Fitting a nanobody to a cofactor biosynthesis protein

A binder at this site must cover a surface where greasy side chains lie among charges and exposed backbone, and every polar group it buries gives up contact with water. The target is the dinitrogenase iron-molybdenum cofactor biosynthesis domain-containing protein of Methylotuvimicrobium alcaliphilum.

Target sequence: MTMKIAVASQNRKEVTGHTGRCRKFWIYRVEHESVTGKEILELTKEQSFHETSRLEPTPLDDINVLICGGIGDGLARRLAEKNIKVLVTKMIEPDLAIEAFLKGTLKTEPIEHHEHKH

Starting nanobody: QVQLVEYGGGSVQAGGYLRLSCVASGSTDDIYYNGWYRQAPGKERELVASIFFGIIPNYADSVKGRFTISRDNAKNTVYLQMNSLKPEDTAVYYCAARKLDGDGYIYWGQGTQVTVSS

The predicted pose of the binder on its target:
Amino acid sequence: MTMKIAVASQNRKEVTGHTGRCRKFWIYRVEHESVTGKEILELTKEQSFHETSRLEPTPLDDINVLICGGIGDGLARRLAEKNIKVLVTKMIEPDLAIEAFLKGTLKTEPIEHHEHKH
Amino acid sequence: QVQLVEYGGGSVQAGGYLRLSCVASGSTDDIYYNGWYRQAPGKERELVASIFFGIIPNYADSVKGRFTISRDNAKNTVYLQMNSLKPEDTAVYYCAARKLDGDGYIYWGQGTQVTVSS
């Protein structure tokens, strides 16, 4: 089984801090605890999380993990309902974030608004 | 602090089966990675199977199709079902765990002996 990890990266260079409006994601394929593939996935404007409801399919529905620089609590809950693990990090480089995740060294930030808005 | 204890090792004839259990206690909530490793005499410890978030398994090529890793979150227990055992599977088997947002530290069990006779 291949694990798919998405990293939000609107400029394709850095981890993006506002996932809801992000349309570009690096997709990493992981087998045997190693990266075996990396490609860019670009959503159309109509496919973005901003423009879709929680019930609509998206091209990201088959990922296992999303790494981003920031996410609203509503979107985080939407992704959790699809069994997608969301990790927020201050790391800048997508490749380094993936390496840290696989090694157990990725520093993550809480999604604090998730507990207070509902 | 996490403590891991393996159960289920033993002796079996080739073609047989065993099920190993690894029970975790302590601060287990942020364990994102579980693994089974093995070490035969005179060889280095090697990964046999791993599972991310209890749902995304990975296997060494030598055990694919014969071994299955799974996790029961309610029991804080990780299993390794070993079928179609071969003499070359003889080793001490260790369970391992990593926490997300750590320093890369791996928690290890004490090991359980598996012996497969021809």

All structures and binding effects here are computed, not measured in a laboratory. Numbering runs sequentially along each chain and follows no antibody scheme. Each candidate is built from and compared with the template, the best design so far.

Problem: Binder I55, in the CDR2 loop, has no steady target contact. Before I55->P is ordered, is it expected to hurt binding?

Solution: Yes, predicted binding suffers. Proline makes no steady contact either, and binder R98 gains a salt bridge to target E33. The contacts do not explain the decline; proline may constrain the loop unfavorably.

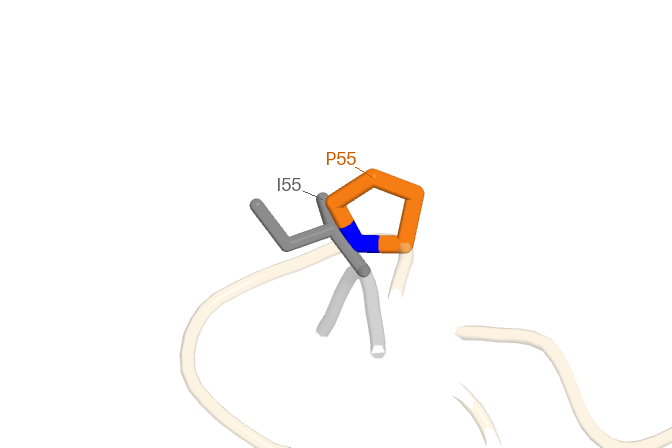
I55->P is shown with the old side chain gray and the new one orange; target residues, blue in other close-ups, are too distant to appear. In every panel, a dashed line is a polar contact in that particular model; the discussion ignores those that don't recur across predictions.

Problem: CDR2 residue F52 rests against target M3, E33 and F101. What does F52->Y mean for target engagement?

Solution: Stronger engagement is predicted, and this becomes the template. Tyrosine keeps M3 and F101 but leaves E33. Its hydroxyl may suit the polar rim of this greasy patch, although no new contact accounts for the gain.

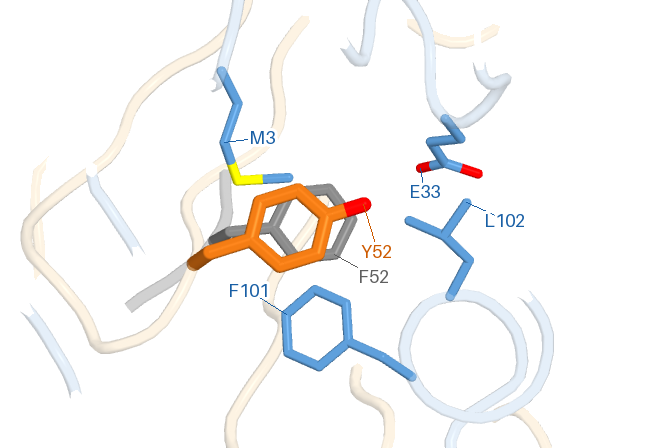
F52->Y is shown with target M3, E33, F101 and L102.

Problem: Y33 in CDR1 touches and hydrogen-bonds to target E33. D101 in CDR3 lies against target K107 and bonds through its backbone to L106 and K107. What is the predicted effect of Y33->F/D101->N?

Solution: Improvement, and both changes enter the template. F33 still touches E33, while N101 keeps the backbone bonds and adds hydrogen bonds to target T108. Binder N58 now bonds to the backbone of target M1, and binder R98 switches from target L102 to K103. An amide can donate hydrogen bonds as well as accept them, which may help, but neither change is tested alone.

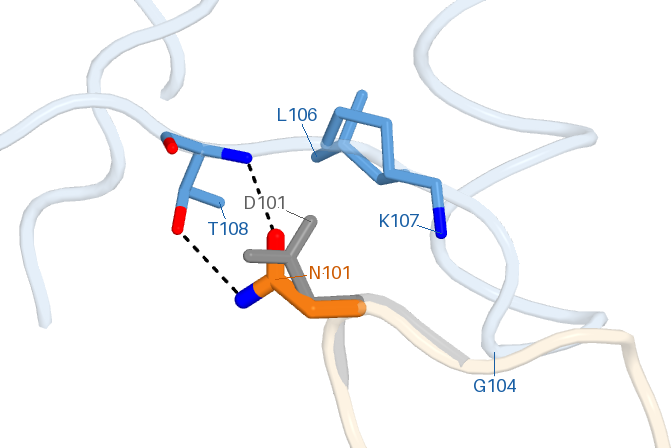
D101->N is shown with target G104, L106, K107 and T108.

Problem: In CDR2, I56 contacts target M3 and N64, and N58 bonds to the M1 backbone. Plainly, does I56->Y/N58->R help or harm?

Solution: It harms predicted binding. Y56 leaves M3 and bonds to the backbone of target N64 and N83. R58 lies along target M1, T2 and M3, bonding to backbone there. The added hydrogen bonds may not repay the cost of stripping water from these polar groups.

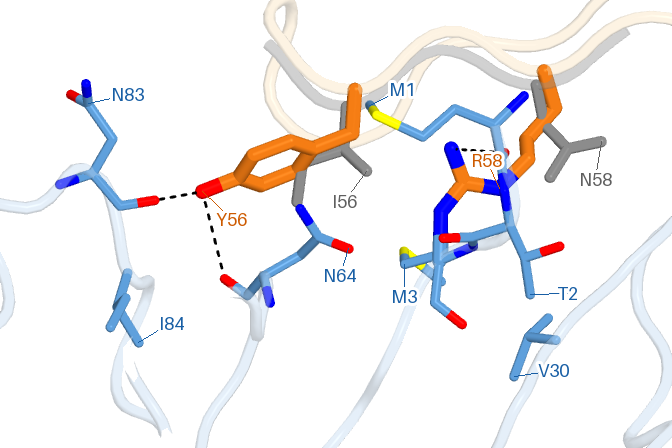
I56->Y/N58->R is shown with target residues including M1, T2, M3, N64 and N83.

Problem: Binder Y52 covers target M3 and F101, while the backbone of CDR3 residue G102 bonds to target G104 and K107. How does Y52->F/G102->L affect engagement?

Solution: Much weaker engagement is predicted. F52 keeps the ring contacts, but L102 has no steady partner, and binder N101 loses its bond to target L106. The binder's own G104 now pairs with target G104. Leucine may disrupt the close backbone fit, though undoing the earlier tyrosine gain could also contribute.

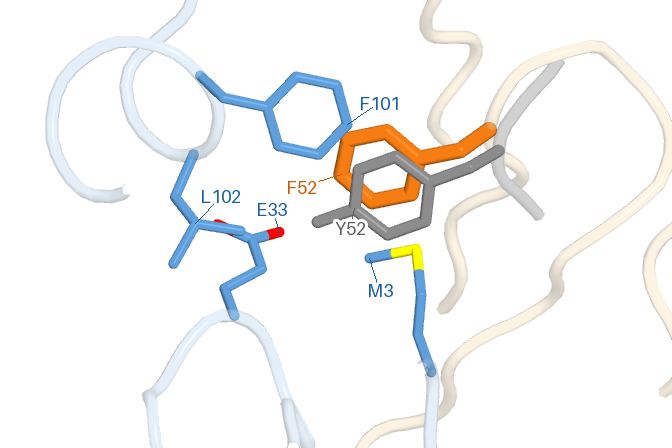
Y52->F is shown with target M3, E33, F101 and L102.

Problem: P57 in CDR2 only grazes target M1. What verdict describes the predicted effect of P57->T?

Solution: None. Threonine also just brushes M1, which suggests that this side chain contributes little. The template keeps proline.

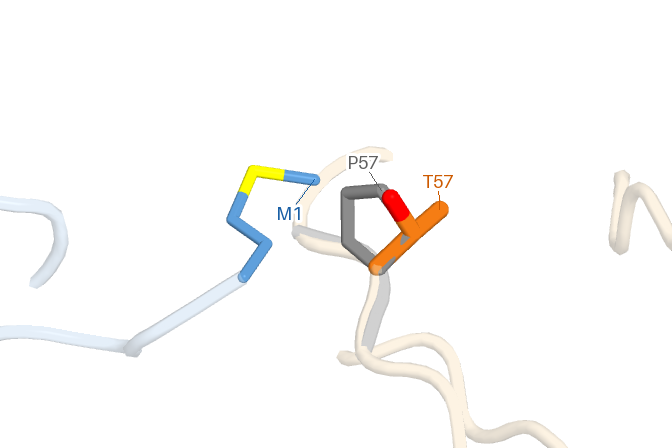
P57->T is shown with target M1.

Problem: The ring of binder Y52 spans target M3 and F101. Should someone ordering Y52->V expect it to hurt?

Solution: Yes, modelled binding suffers. Valine keeps M3 but loses F101, probably because it is too short to bridge them as an aromatic ring does.

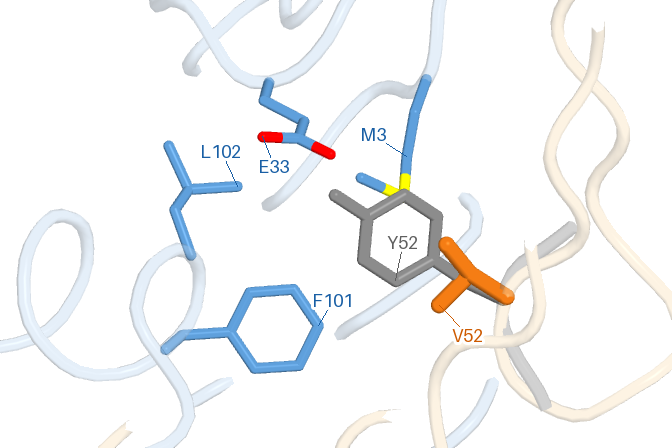
Y52->V is shown with target M3, E33, F101 and L102.

Problem: Binder I56 sits against target M3 and N64, and binder G104 in CDR3 skims target K103, G104 and T105. Does I56->Y/G104->Y help or harm?

Solution: It greatly harms predicted binding. The model cannot place the nanobody reliably, so no new contacts can be read. Crowding by either new ring is plausible, but the cause is unresolved.

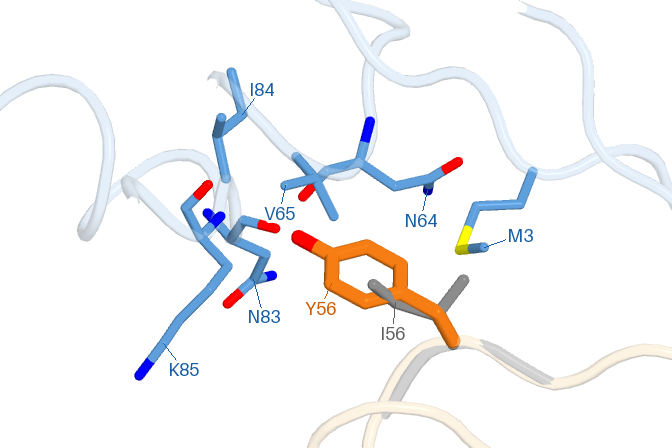
I56->Y is laid onto the template's pose near target M3, N64, V65 and N83.

Problem: Binder N58 hydrogen-bonds to the backbone of target M1. What follows for engagement from N58->L?

Solution: The model predicts stronger engagement, and this becomes the template. Leucine nestles against target M1, T2, M3 and H32. Binder framework residues L47 and A60 gain contacts with H32, while binder Y59 loses its bond there and binder F33 leaves target E33. Broader nonpolar packing probably outweighs the lost interactions.

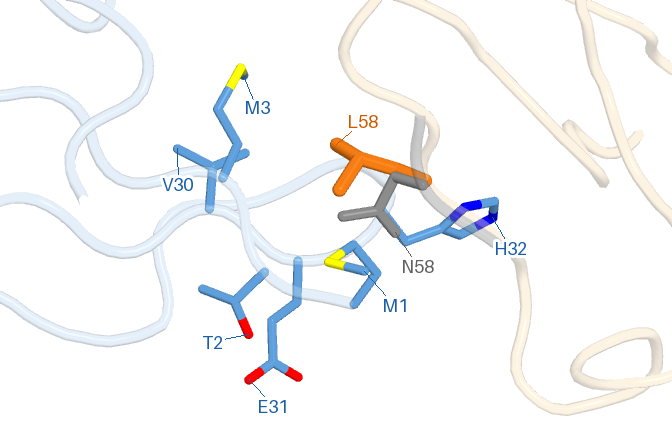
N58->L is shown with target residues including M1, T2, M3 and H32.

Problem: Binder I56 contacts target M3 and N64, while K99 in CDR3 hardly reaches target G104. What is predicted for I56->P/K99->P?

Solution: Decline, and a large one. P56 shifts to target M1, binder I55 takes over M3 and N64, and P99 stays peripheral. Binder L47, L58 and A60 lose contacts with target H32. This suggests a distorted CDR2, though either proline could contribute.

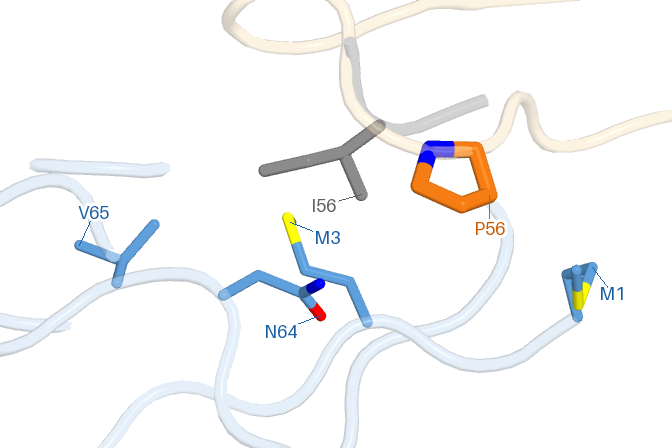
I56->P is shown with target M1, M3, N64 and V65.

Problem: Binder P57, now beside L58, still only brushes target M1. Before P57->T is ordered on this template, is it expected to hurt?

Solution: No, the prediction is essentially neutral, and proline stays. T57 remains marginal. Binder contacts with target H32 are lost, while binder Y32 gains a bond to target L102 and binder F33 and Y37 reach target E33. These shifts may cancel.

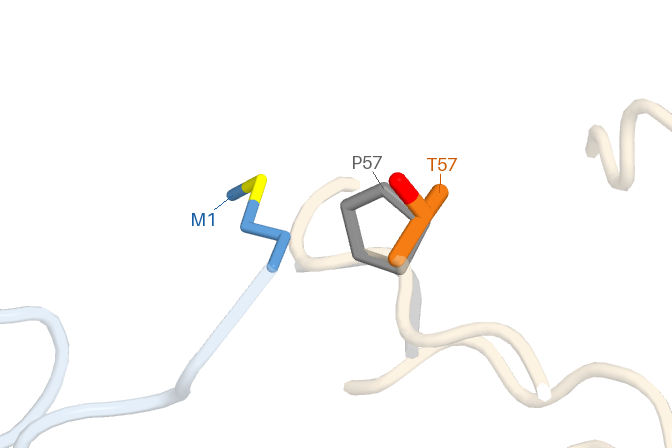
P57->T is shown beside target M1.

Problem: F53 in CDR2 lies against target K85, L87 and F101. What does F53->G do to engagement?

Solution: Far weaker engagement is expected. Glycine makes no steady contact, and binder Y32 loses its hydrogen bonds to the backbone of target F101 and G104. The ring probably both covers a hydrophobic patch and helps keep CDR1 in position.

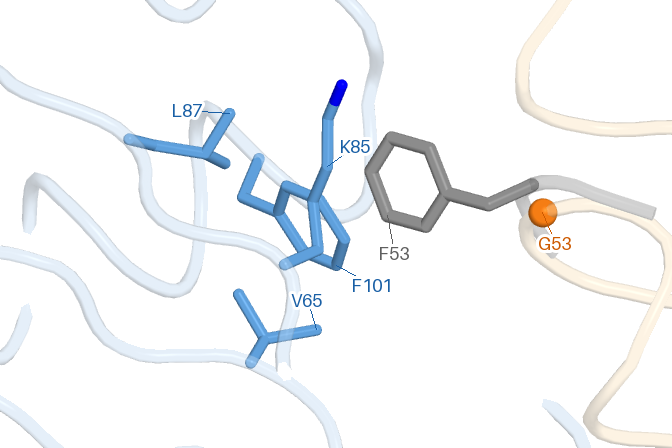
F53->G is shown with target V65, K85, L87 and F101.

Problem: Binder F53 covers that same patch, and the backbone of binder G102 bonds to target G104 and K107. Does F53->K/G102->Y help or harm?

Solution: It severely harms predicted binding, and no dependable bound arrangement emerges. A charge near target K85 and L87 could be costly, as could bulk where the backbones meet, but this pair cannot separate the two.

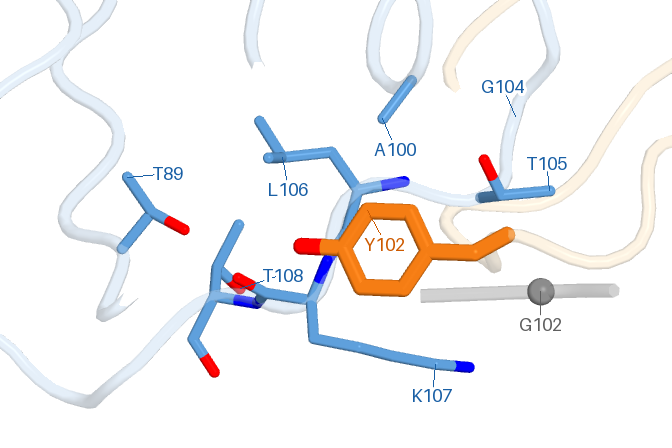
G102->Y is laid onto the template's pose near target G104, T105, L106, K107 and T108.

Problem: With L58 in place, binder Y52 still touches target M3 and F101. What word sums up the prediction for Y52->V now?

Solution: Decline, this time a steep one. Valine again keeps only M3, and binder L47 and A60 lose contacts with target H32. The repeat supports the inference that this position needs to reach F101.

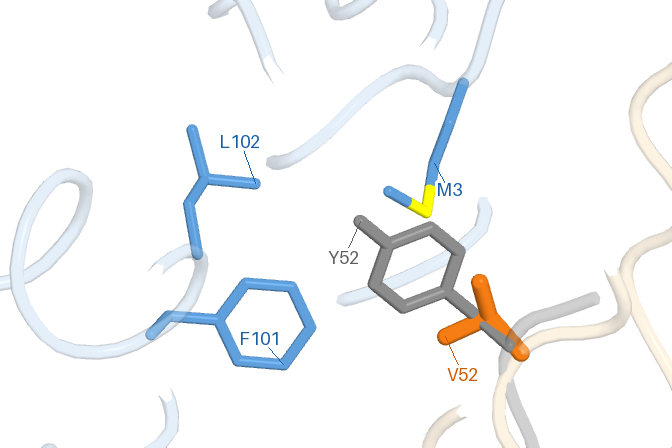
Y52->V is shown with target M3, F101 and L102.

Problem: Binder G102 uses its backbone to hold target G104 and K107. Should someone ordering G102->S expect it to hurt?

Solution: No, computed binding is about the same, and glycine stays. Serine keeps the backbone pairing with target G104 and adds a side-chain bond there, while binder positions 101 and 102 lose their backbone bonds to K107. A small polar side chain seems to fit without net benefit.

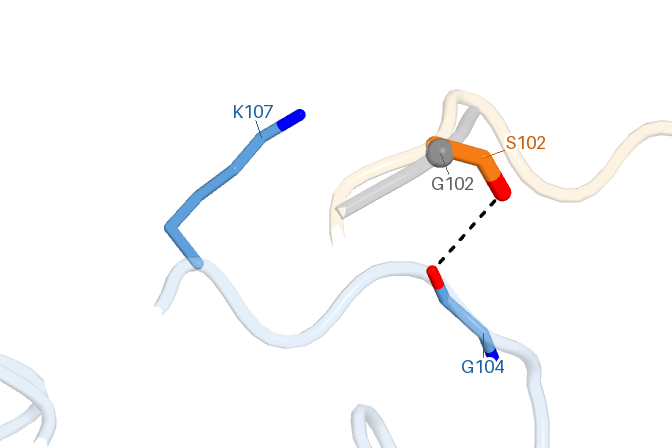
G102->S is shown with target G104 and K107.

Problem: Binder I55 makes only glancing contact with target N83. Plainly, does I55->T help or harm?

Solution: Neither, really, according to the model, so the template stands. Threonine has no steady target contact. Its tolerance suggests that the earlier trouble with proline here came from backbone shape.

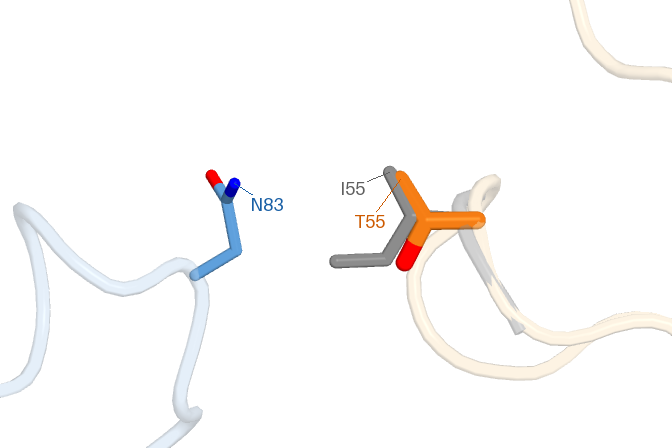
I55->T is shown with target N83.

The best design carries Y33->F/F52->Y/N58->L/D101->N. It is predicted to bind far better than the starting nanobody, with a confidently modelled interface.

Final sequence: QVQLVEYGGGSVQAGGYLRLSCVASGSTDDIYFNGWYRQAPGKERELVASIYFGIIPLYADSVKGRFTISRDNAKNTVYLQMNSLKPEDTAVYYCAARKLNGDGYIYWGQGTQVTVSS

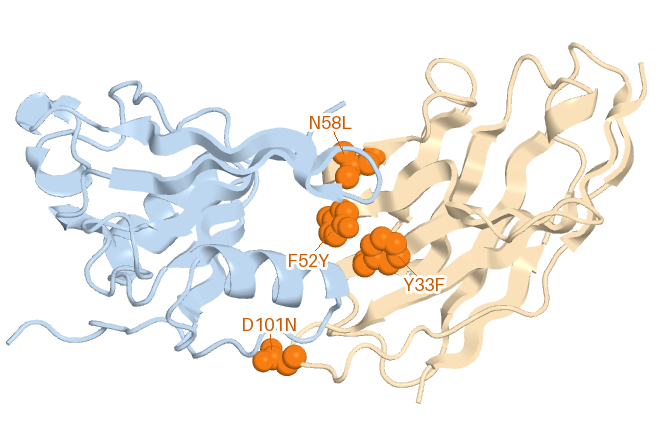
The final complex is shown with the target pale blue, the binder pale orange and the side chains that differ from the start as orange spheres.

The predictions favor a binder whose CDR2 covers the target's nonpolar surface. Binder position 52 needs a ring that spans target M3 and F101, preferably tyrosine. Position 53 favors phenylalanine against target K85, L87 and F101, and position 58 favors leucine between the target's N-terminus and H32. Binder I56 is worth keeping against target M3 and N64, though its replacements are tested only in pairs.

Beside that packing, the predictions favor hydrogen bonds along the target stretch from F101 to T108. These come from binder Y32, R98, N101 and a small residue at 102, either glycine or serine, with the benefit of N101 seen only together with F33. Binder positions 55 and 57 tolerate threonine. The models argue against removing the rings at 52 or 53 and against proline at 55. Less certainly, because the changes come paired, they also disfavor bulk at 102 or 104, a positive charge at 53 or 58, tyrosine at 56 and new prolines at 56 and 99.